The starting design is a 113-residue nanobody that finds no well-defined seat on its target, an Asgard group protein containing the ligand binding domain of the AsnC/Lrp transcription regulators. All structures and binding effects described here come from computation, not experiment.

Target sequence: MIKGLMVIKAEAGRWKAVVEELRKLKKIKSISTLAGIYDLLVEIQVNEMEELNEIMLEKIDRIEGIINTNTFIVLKDYK

Starting nanobody: QVQLQESGGGLVQAGGSLRLSCAASGNPSSILYLGWYRQAPGKEREFVAAILINHTTYYADSVKGRFTISRDNAKNTVYLQMNSLKPEDTAVYYCASHFTAYWGQGTQVTVSS

Predicted starting complex, target first:
């Protein structure tokens, strides 16, 4: 199990449309709106690294209204 | 900023081997993830292999058993050993760090029949 966290900066007025496109992707575990320098936080969970890269490079990259993203691979969770 | 430089590409006959290197410089105090990607003409860039700082490795199904990724943390260098090369492996090979935030310039691998 590979967990990715992605922060997204959306164009002004476009965050709702971006959320609608993100909701079409089955491997997204959660989408949160943020009060900060990024607009959205996305949690992605996949079984294979190849699948994570497919989602990033082919699917999310094609969504209109995204200014930029940063993705993080979770190495370990601490309780 | 991290700077990535690939090397080791070239022309090789099918069934042959190549070893690619990705050297990290600039401010590479910790490279937690380094991945190899490739792009054939007219196709999208695709995942090949990745290695984490704890030496956990991942491979695309198309290269499992033929390619081996390894790292030398003292040199901030990651290697991709490519064996049993096929014409379908022909592509520009890129390394990326901080997941896909930083990219090298790429090295050409051409596999002829």
């Amino acid at each position: 199990m590979i967990k990715g966290l992605m922060v997204i900066k959306a164009e002004a007025g476009r965050w709702k449309a971006v959320v609608e496109e993100l909701r079409k992707l089955k491997k997204i575990k959660s989408i949160s709106t943020l009060a900060g320098i990024y607009d959205l936080l996305v949690e992605i969970q996949v079984n294979e690294m190849e699948e994570l890269n497919e989602i990033m490079l082919e699917k999310i990259d094609r969504i209109e209204g995204i200014i930029n993203t940063n993705t993080f691979i979770v190495l370990k969770d601490y309780k | 900023q991290v700077q990535l430089q690939e090397s080791g590409g070239g022309l090789v006959q099918a069934g042959g081997s190549l070893r690619l290197s990705c050297a990290a410089s600039g401010n590479p105090s910790s490279i937690l993830y380094l991945g190899w990607y490739r792009q054939a003409p007219g196709k999208e860039r695709e995942f090949v292999a990745a290695i984490l700082i704890n030496h956990t490795t991942y491979y695309a199904d198309s290269v499992k058993g033929r390619f081996t990724i390894s790292r030398d943390n003292a040199k901030n260098t990651v290697y991709l050993q490519m064996n049993s090369l096929k014409p379908e492996d022909t592509a520009v090979y890129y390394c990326a760090s901080h997941f896909t935030a930083y990219w090298g310039q790429g090295t050409q691998v051409t596999v002829s029949s």

Residues are numbered sequentially along each chain, not by an antibody scheme. Each candidate is made from the best design so far, called the template, and compared with it.

Candidate 1 has glutamate in place of Leu32 and leucine in place of Tyr33 in CDR1, plus tyrosine in place of Phe99 in CDR3. While the template's placement is uncertain, none of its residues has known partners on the target. The candidate ranks worse. It also lacks a reliable placement, so contacts cannot explain the drop.

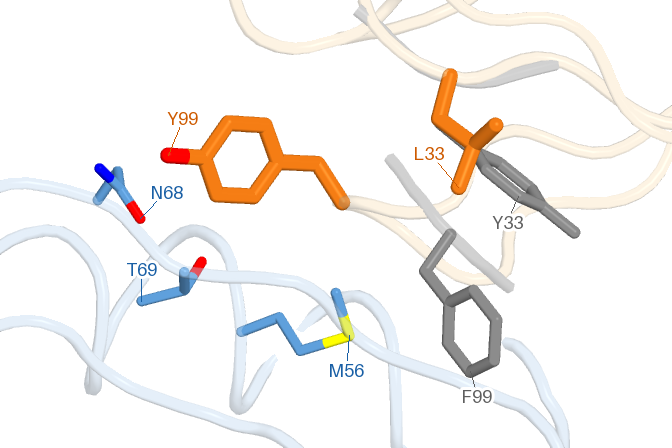
Tyrosine in place of Phe99 and leucine in place of Tyr33, with the old binder overlaid on the new pose, showing old side chains in gray, new ones in orange and target Met56, Asn68 and Thr69 in blue. Dashes in these pictures mark polar contacts in a single prediction; the text follows the consensus of the predictions, so the two can differ.

Candidate 2 makes a single CDR3 swap, glutamine in place of Ala101. It is predicted to be neutral and is not kept. The longer, polar side chain forms a hydrogen bond to Asn70 on a target strand, which is apparently not enough in this background.

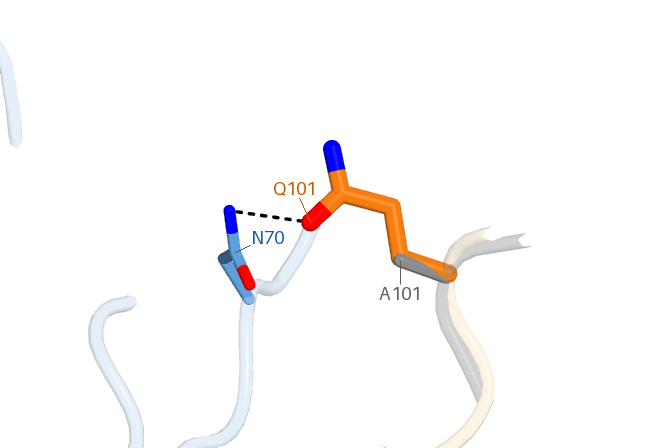
Glutamine in place of Ala101, beside target Asn70.

Candidate 3 puts glycine in place of Leu52 and leucine in place of Tyr58 in CDR2, with tryptophan in place of Phe99. Predicted affinity is lower. No clear binding mode emerges, and the effects of trimming CDR2 and enlarging the CDR3 ring cannot be separated.

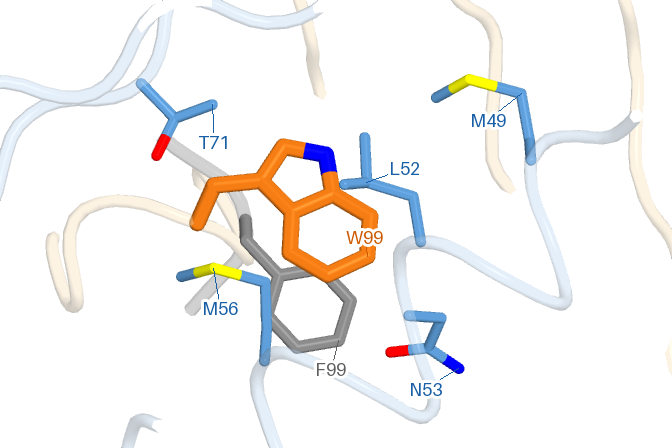
Tryptophan in place of Phe99 near target Met49, Leu52 and Met56, with the old binder overlaid on the new pose.

Candidate 4 carries serine in place of Leu32, histidine in place of Tyr33 and, in CDR3, tyrosine in place of Thr100. The set is predicted to be deleterious. The nanobody's position remains unresolved, leaving no structural explanation.

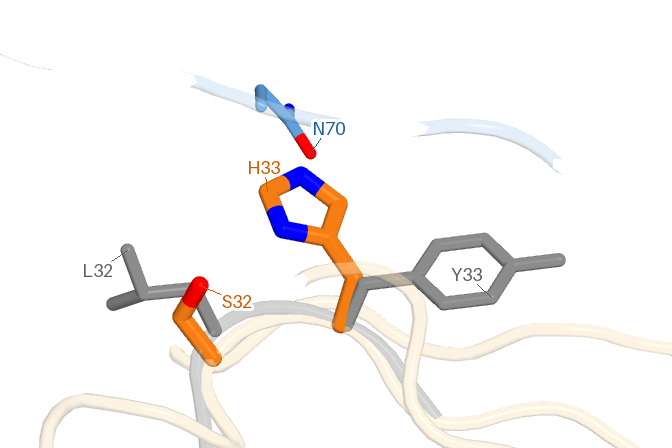
Histidine in place of Tyr33 and serine in place of Leu32 near target Asn70, with the old binder overlaid on the new pose.

Candidate 5 has leucine in place of Tyr33, tyrosine in place of Leu52 and threonine in place of Tyr58. It ranks worse than the template. Removing the original aromatic rings may matter, but there is no dependable pose to check this against.

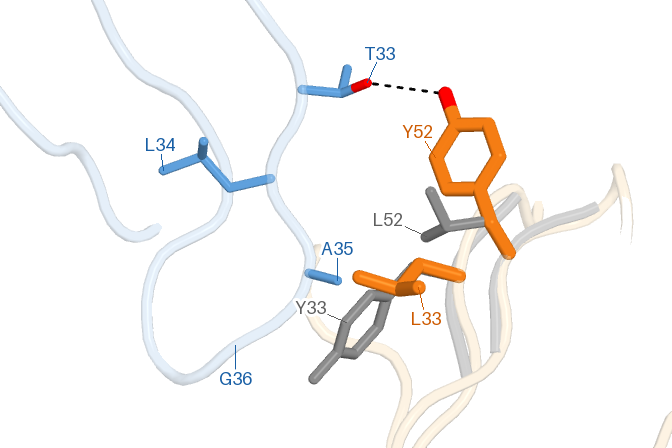
Leucine in place of Tyr33 and tyrosine in place of Leu52 near target Thr33 to Gly36, with the old binder overlaid on the new pose.

Candidate 6 combines methionine in place of Leu52, valine in place of Phe99 and alanine in place of Thr100. Predicted affinity is about unchanged. The placement is still uncertain, and the starting design remains the template.

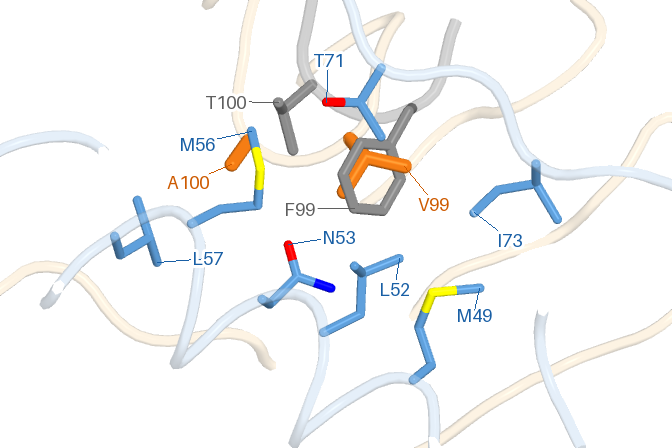
Valine in place of Phe99 and alanine in place of Thr100, with target Met56, Leu57, Thr71 and Ile73.

Candidate 7 brings proline in place of Leu32, phenylalanine in place of Tyr33 and glutamate in place of Phe99. Together they are predicted to destabilize the complex. Proline restricts a loop and glutamate is costly to bury, but without a settled pose either explanation is speculative.

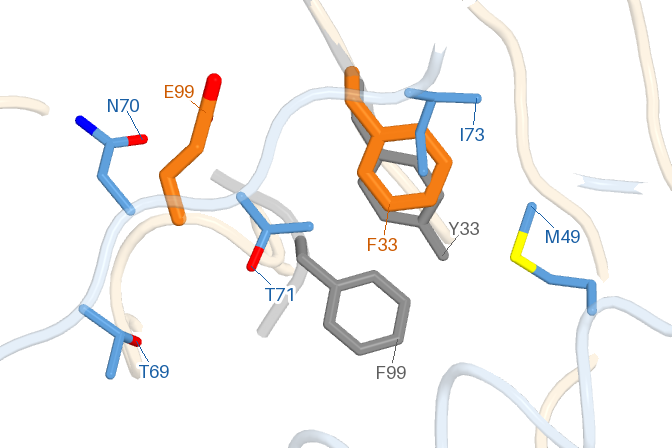
Glutamate in place of Phe99 and phenylalanine in place of Tyr33 near target Met49, Thr71 and Ile73, with the old binder overlaid on the new pose.

Candidate 8 has only asparagine in place of Leu32. The swap is predicted to be beneficial, and this becomes the template. The nanobody now takes a defined position, although Asn32 has no consistent partner on the target. The benefit may be indirect, perhaps through the shape of CDR1.

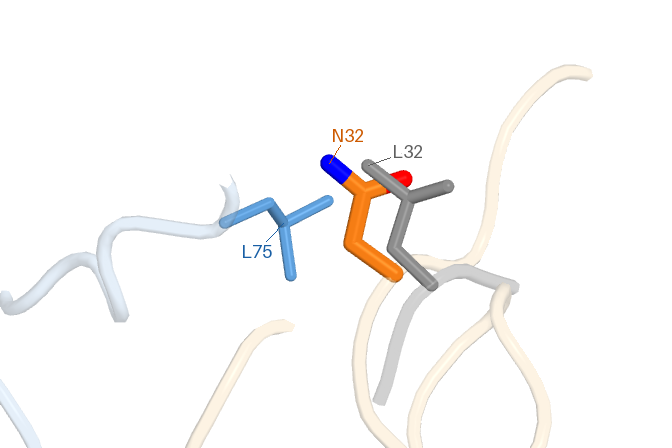
Asparagine in place of Leu32, with target Leu75.

Candidate 9 puts phenylalanine in place of that Asn32 and proline in place of the binder's Leu52, which grazes target Leu75. It ranks far worse, and the defined pose disappears. Giving up the asparagine plausibly undoes the previous gain, and proline may also distort CDR2.

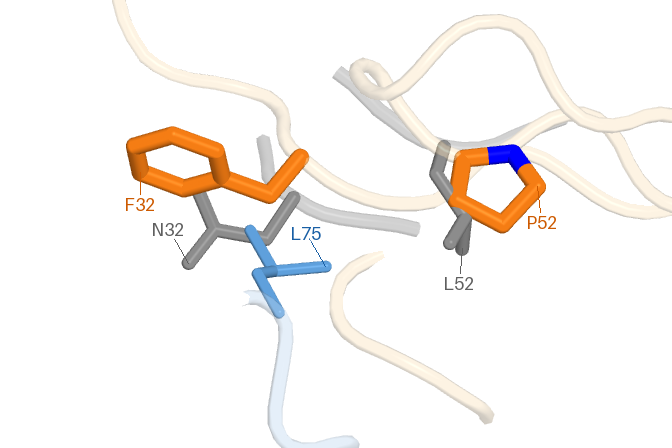
Proline in place of Leu52 and phenylalanine in place of Asn32, with target Leu75.

Candidate 10 has asparagine in place of His98 and glutamine in place of Ala101, both in CDR3. The old residues only brush target Thr71 and Asn70, respectively. Predicted affinity is much higher, and both swaps enter the template.

Asn98 hydrogen bonds to the backbone of target Thr69 and Thr71, and both bonds to and rests against Asn70. Gln101 lies on target Thr69, bonding to its backbone and side chain. Elsewhere, binder Tyr33 gains a hydrogen bond to target Asn53, binder Ala60 meets target Glu50, and binder Phe99 trades target Asn53 for Met49. Amides can both donate and accept hydrogen bonds, which probably suits the exposed polar groups of this strand. Gln101 was neutral in candidate 2, so the gain may come from Asn98 or depend on the combination, including Asn32.

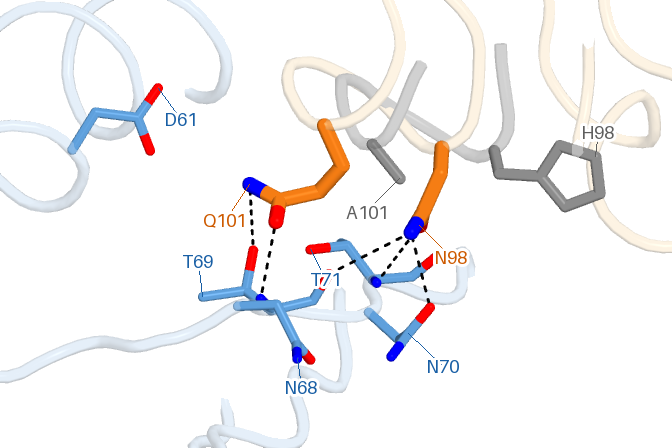
Asparagine in place of His98 and glutamine in place of Ala101 along target Asn68 to Thr71, with the old binder overlaid on the new pose.

Candidate 11 has isoleucine in place of Pro28 in CDR1, glycine in place of Tyr59 in CDR2 and valine in place of Phe99. Pro28 and Tyr59 make no lasting contact, whereas Phe99 lies against target Met49, Leu52 and Met56 on a helix and Thr71 and Ile73 on the strand. The candidate ranks better and becomes the template.

Val99 covers a smaller patch, target Met56 and Thr71, while Ile28 and Gly59 have no regular partners. Binder Asn32, Leu52 and Asn54 now settle against target Phe72, Ile73 and Leu75, respectively, although the Ala60 contact and Asn98's bonds to the target backbone are lost. A smaller residue at 99 may let the other loops close in, but the three swaps share the credit.

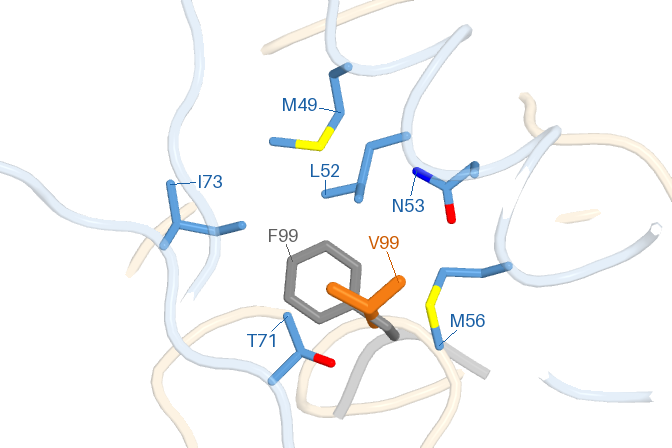
Valine in place of Phe99, among target Met49, Leu52, Met56, Thr71 and Ile73.

Candidate 12 puts phenylalanine in place of Val99 and arginine in place of Gln101. In the template, Val99 touches target Met56 and Thr71, while Gln101 hydrogen bonds to target Asn68 and lies along Thr69 and Asn70. The pair is predicted to be strongly deleterious. Phe99 reaches more of the target and Arg101 bonds to target Asn70, but binder Asn32 and Leu52 lose their packing, and binder Thr100 loses its hydrogen bond to target Asp61. The larger side chains seem to gain local contact at the expense of the wider fit.

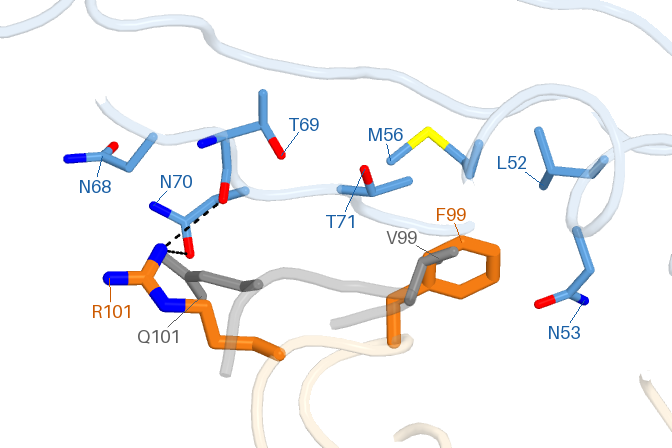
Phenylalanine in place of Val99 and arginine in place of Gln101, with target Met56 and Asn68 to Thr71.

Candidate 13 has glycine in place of Asn98, isoleucine in place of Thr100 and arginine in place of Gln101. The old residues hydrogen bond to target Asn70, Asp61 and Asn68, respectively. Predicted affinity is far lower. Gly98 only skims target Thr71, Ile100 rests on Met56 and Leu57, and Arg101 bonds to Asn70. Binder Asn32 and Leu52 again lose their packing, and Tyr33 loses its bond to target Asn53. The added hydrophobic contact apparently cannot replace CDR3's polar network.

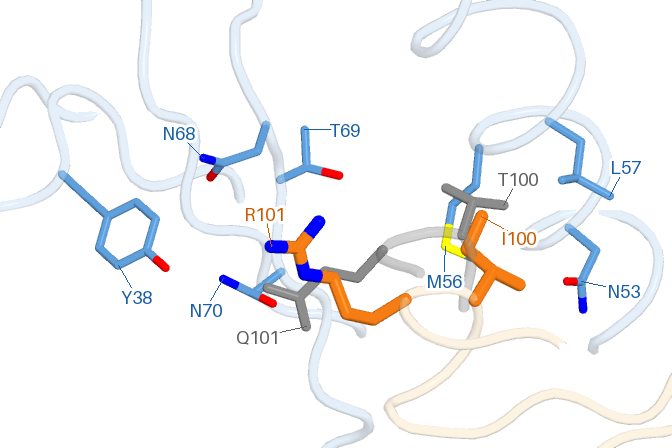
Arginine in place of Gln101 and isoleucine in place of Thr100, with target Met56, Leu57, Asn68 and Asn70.

Candidate 14 carries phenylalanine in place of Asn54, which leans on target Leu75, and tyrosine in place of Val99, which touches target Met56 and Thr71. The swaps are predicted to destabilize the complex severely, and no reliable pose remains. Either ring could crowd the interface, but there are no contacts to tell which.

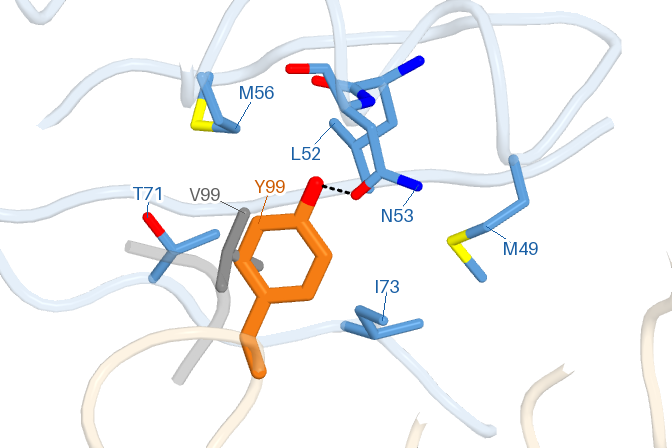
Tyrosine in place of Val99, with target Met49, Leu52, Met56, Thr71 and Ile73.

Candidate 15 has leucine in place of Tyr33, tyrosine in place of Leu52 and aspartate in place of Thr100. Binder Tyr33 rests on target Met49 and bonds to Asn53, binder Leu52 touches target Ile73, and Thr100 bonds to target Asp61. The candidate ranks far worse and cannot be placed with confidence. Leucine cannot supply tyrosine's hydrogen bond, and aspartate would bring a negative charge near target Asp61, so both are plausible contributors.

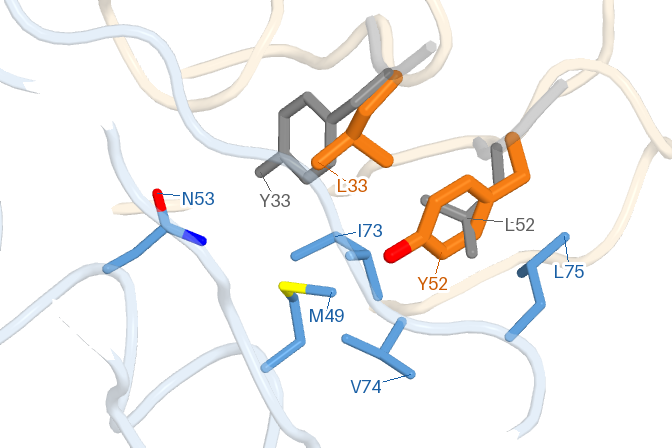
Tyrosine in place of Leu52 and leucine in place of Tyr33 near target Met49, Asn53 and Ile73, with the candidate overlaid on the template's pose.

Candidate 16 makes one swap, isoleucine in place of Val99, adding a single carbon beside target Met56 and Thr71. Predicted affinity is much lower. Ile99 keeps those partners and adds target Leu52 and Ile73, Asn98 gains packing on target Asn70, and binder Asp61 is no longer close to the like charge of target Glu48. However, Asn32 leaves target Phe72 and Gln101 loses its bond to target Asn68. This isolated swap suggests that even a little extra bulk at 99 shifts the binder enough to disturb contacts elsewhere.

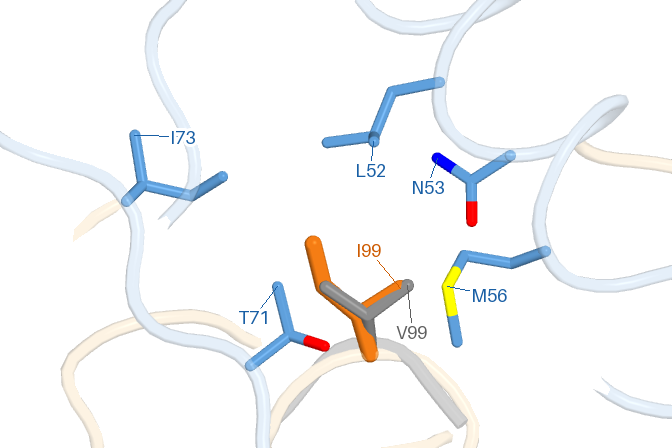
Isoleucine in place of Val99, with target Leu52, Met56, Thr71 and Ile73.

Candidate 17 puts phenylalanine in place of Val99, next to target Met56 and Thr71, and serine in place of Gln101, which spans target Asn68 to Asn70. The combination is predicted to be highly deleterious. Phe99 spreads across helix and strand, while Ser101 hardly reaches target Asp61. The close approach of like charges at target Glu48 goes, but so do Asn32's packing and a salt bridge from binder Glu44 to target Arg62. Extra bulk at 99 and shorter reach at 101 may both contribute.

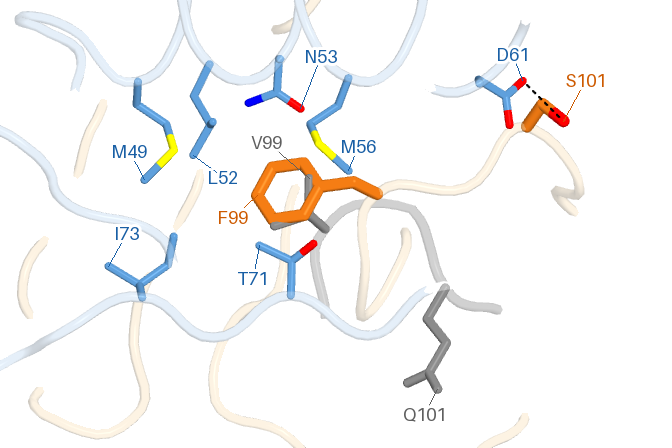
Phenylalanine in place of Val99 and serine in place of Gln101, with target Met49, Met56, Asp61 and Thr71.

Candidate 18 repeats phenylalanine in place of Val99 and serine in place of Gln101, adding aspartate in place of Asn54, the neighbor of target Leu75. It ranks far worse than the template. Asp54 keeps only a glancing contact with Leu75, which binder Leu52 now meets. Phe99 contacts helix and strand but misses target Met56, Ser101 bonds to the backbone of target Thr69, and Thr100 loses its bond to target Asp61. The CDR3 pair fared similarly without Asp54, so the new charge is not needed to explain the result.

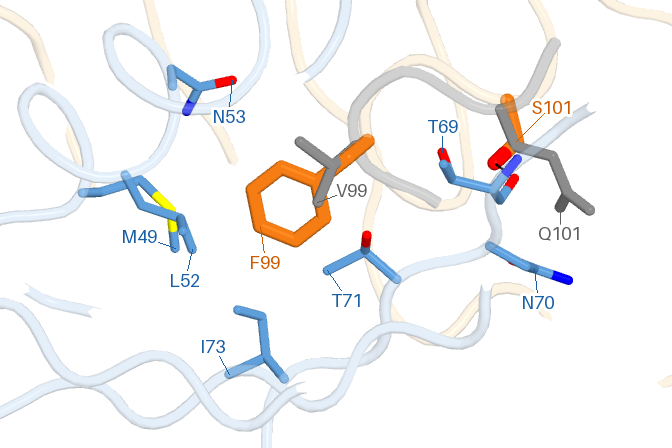
Phenylalanine in place of Val99 and serine in place of Gln101, with target Met49, Leu52 and Thr69 to Thr71.

Candidate 19 has glycine in place of His55, tyrosine in place of Gly59 and serine in place of Gln101. Only Gln101 engages the target consistently, at Asn68 to Asn70. Predicted affinity is lower. Gly55 and Tyr59 find no stable partners, and Ser101 bonds to the backbone of target Thr69 and Thr71. Val99 trades target Met56 for Ile73, Thr100 gains target Leu57, and binder Asp61 parts from target Glu48. The short serine may pull CDR3 into a less favorable position, though indirect effects of the CDR2 swaps cannot be excluded.

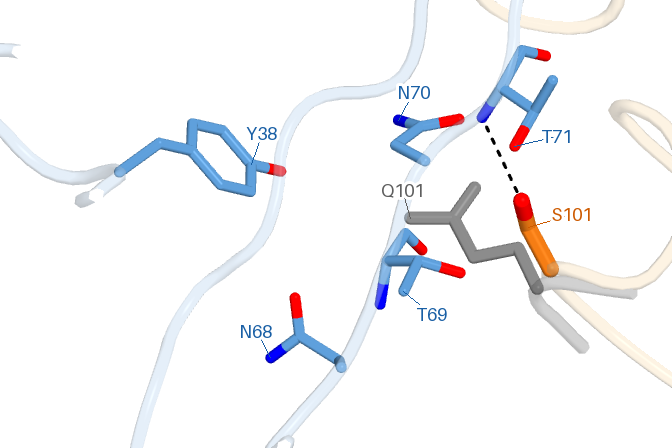
Serine in place of Gln101, with target Tyr38 and Asn68 to Thr71.

The best design overall is candidate 11, which ranks far better than the start and has a confidently predicted interface. It carries Ile28, Asn32, Gly59, Asn98, Val99 and Gln101.

Final sequence: QVQLQESGGGLVQAGGSLRLSCAASGNISSINYLGWYRQAPGKEREFVAAILINHTTYGADSVKGRFTISRDNAKNTVYLQMNSLKPEDTAVYYCASNVTQYWGQGTQVTVSS

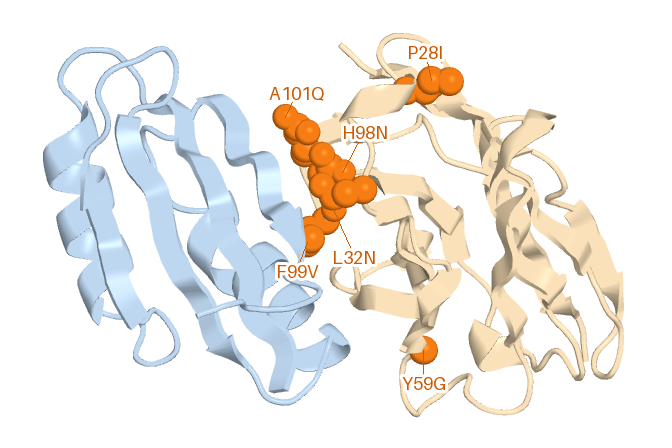
The whole final complex, with the target in pale blue, the binder in pale orange and side chains that differ from the start as orange spheres.

The predictions favor a binder that meets the target's strand with polar groups and its neighboring helix with aromatic ones. Along the strand, they favor neutral amides: binder Asn98 bonds to target Asn70, Gln101 to Asn68, and Asn32, in the final model, to the Thr71 backbone while resting on Phe72. Position 99 does best in this setting with a compact valine against target Met56 and Thr71, next to a hydrogen bond donor, Thr100, facing target Asp61. Binder Leu52 and Asn54 extend the contact to target Ile73 and Leu75.

On the helix side, binder Tyr33 and Tyr58 cover target Met49, with Tyr33 also bonding to Asn53. Framework residues Tyr37, Phe47 and Trp103 together cover target Met49, Glu50, Asn53 and Leu57, and binder Glu44 pairs with target Arg62. These framework positions were never varied, nor was binder Asp61, which sits near the like charges of target Glu48 and Glu50.

The clearest thing to avoid in the final design is a side chain larger than valine at 99. Arginine or serine at 101, loss of the polar groups at 98 and 100, and replacement of Tyr33 or Tyr58 are also disfavored, though only ever tested alongside other swaps. Overall, the predictions favor side chains that let all three loops touch the target together over those that enlarge one residue's footprint.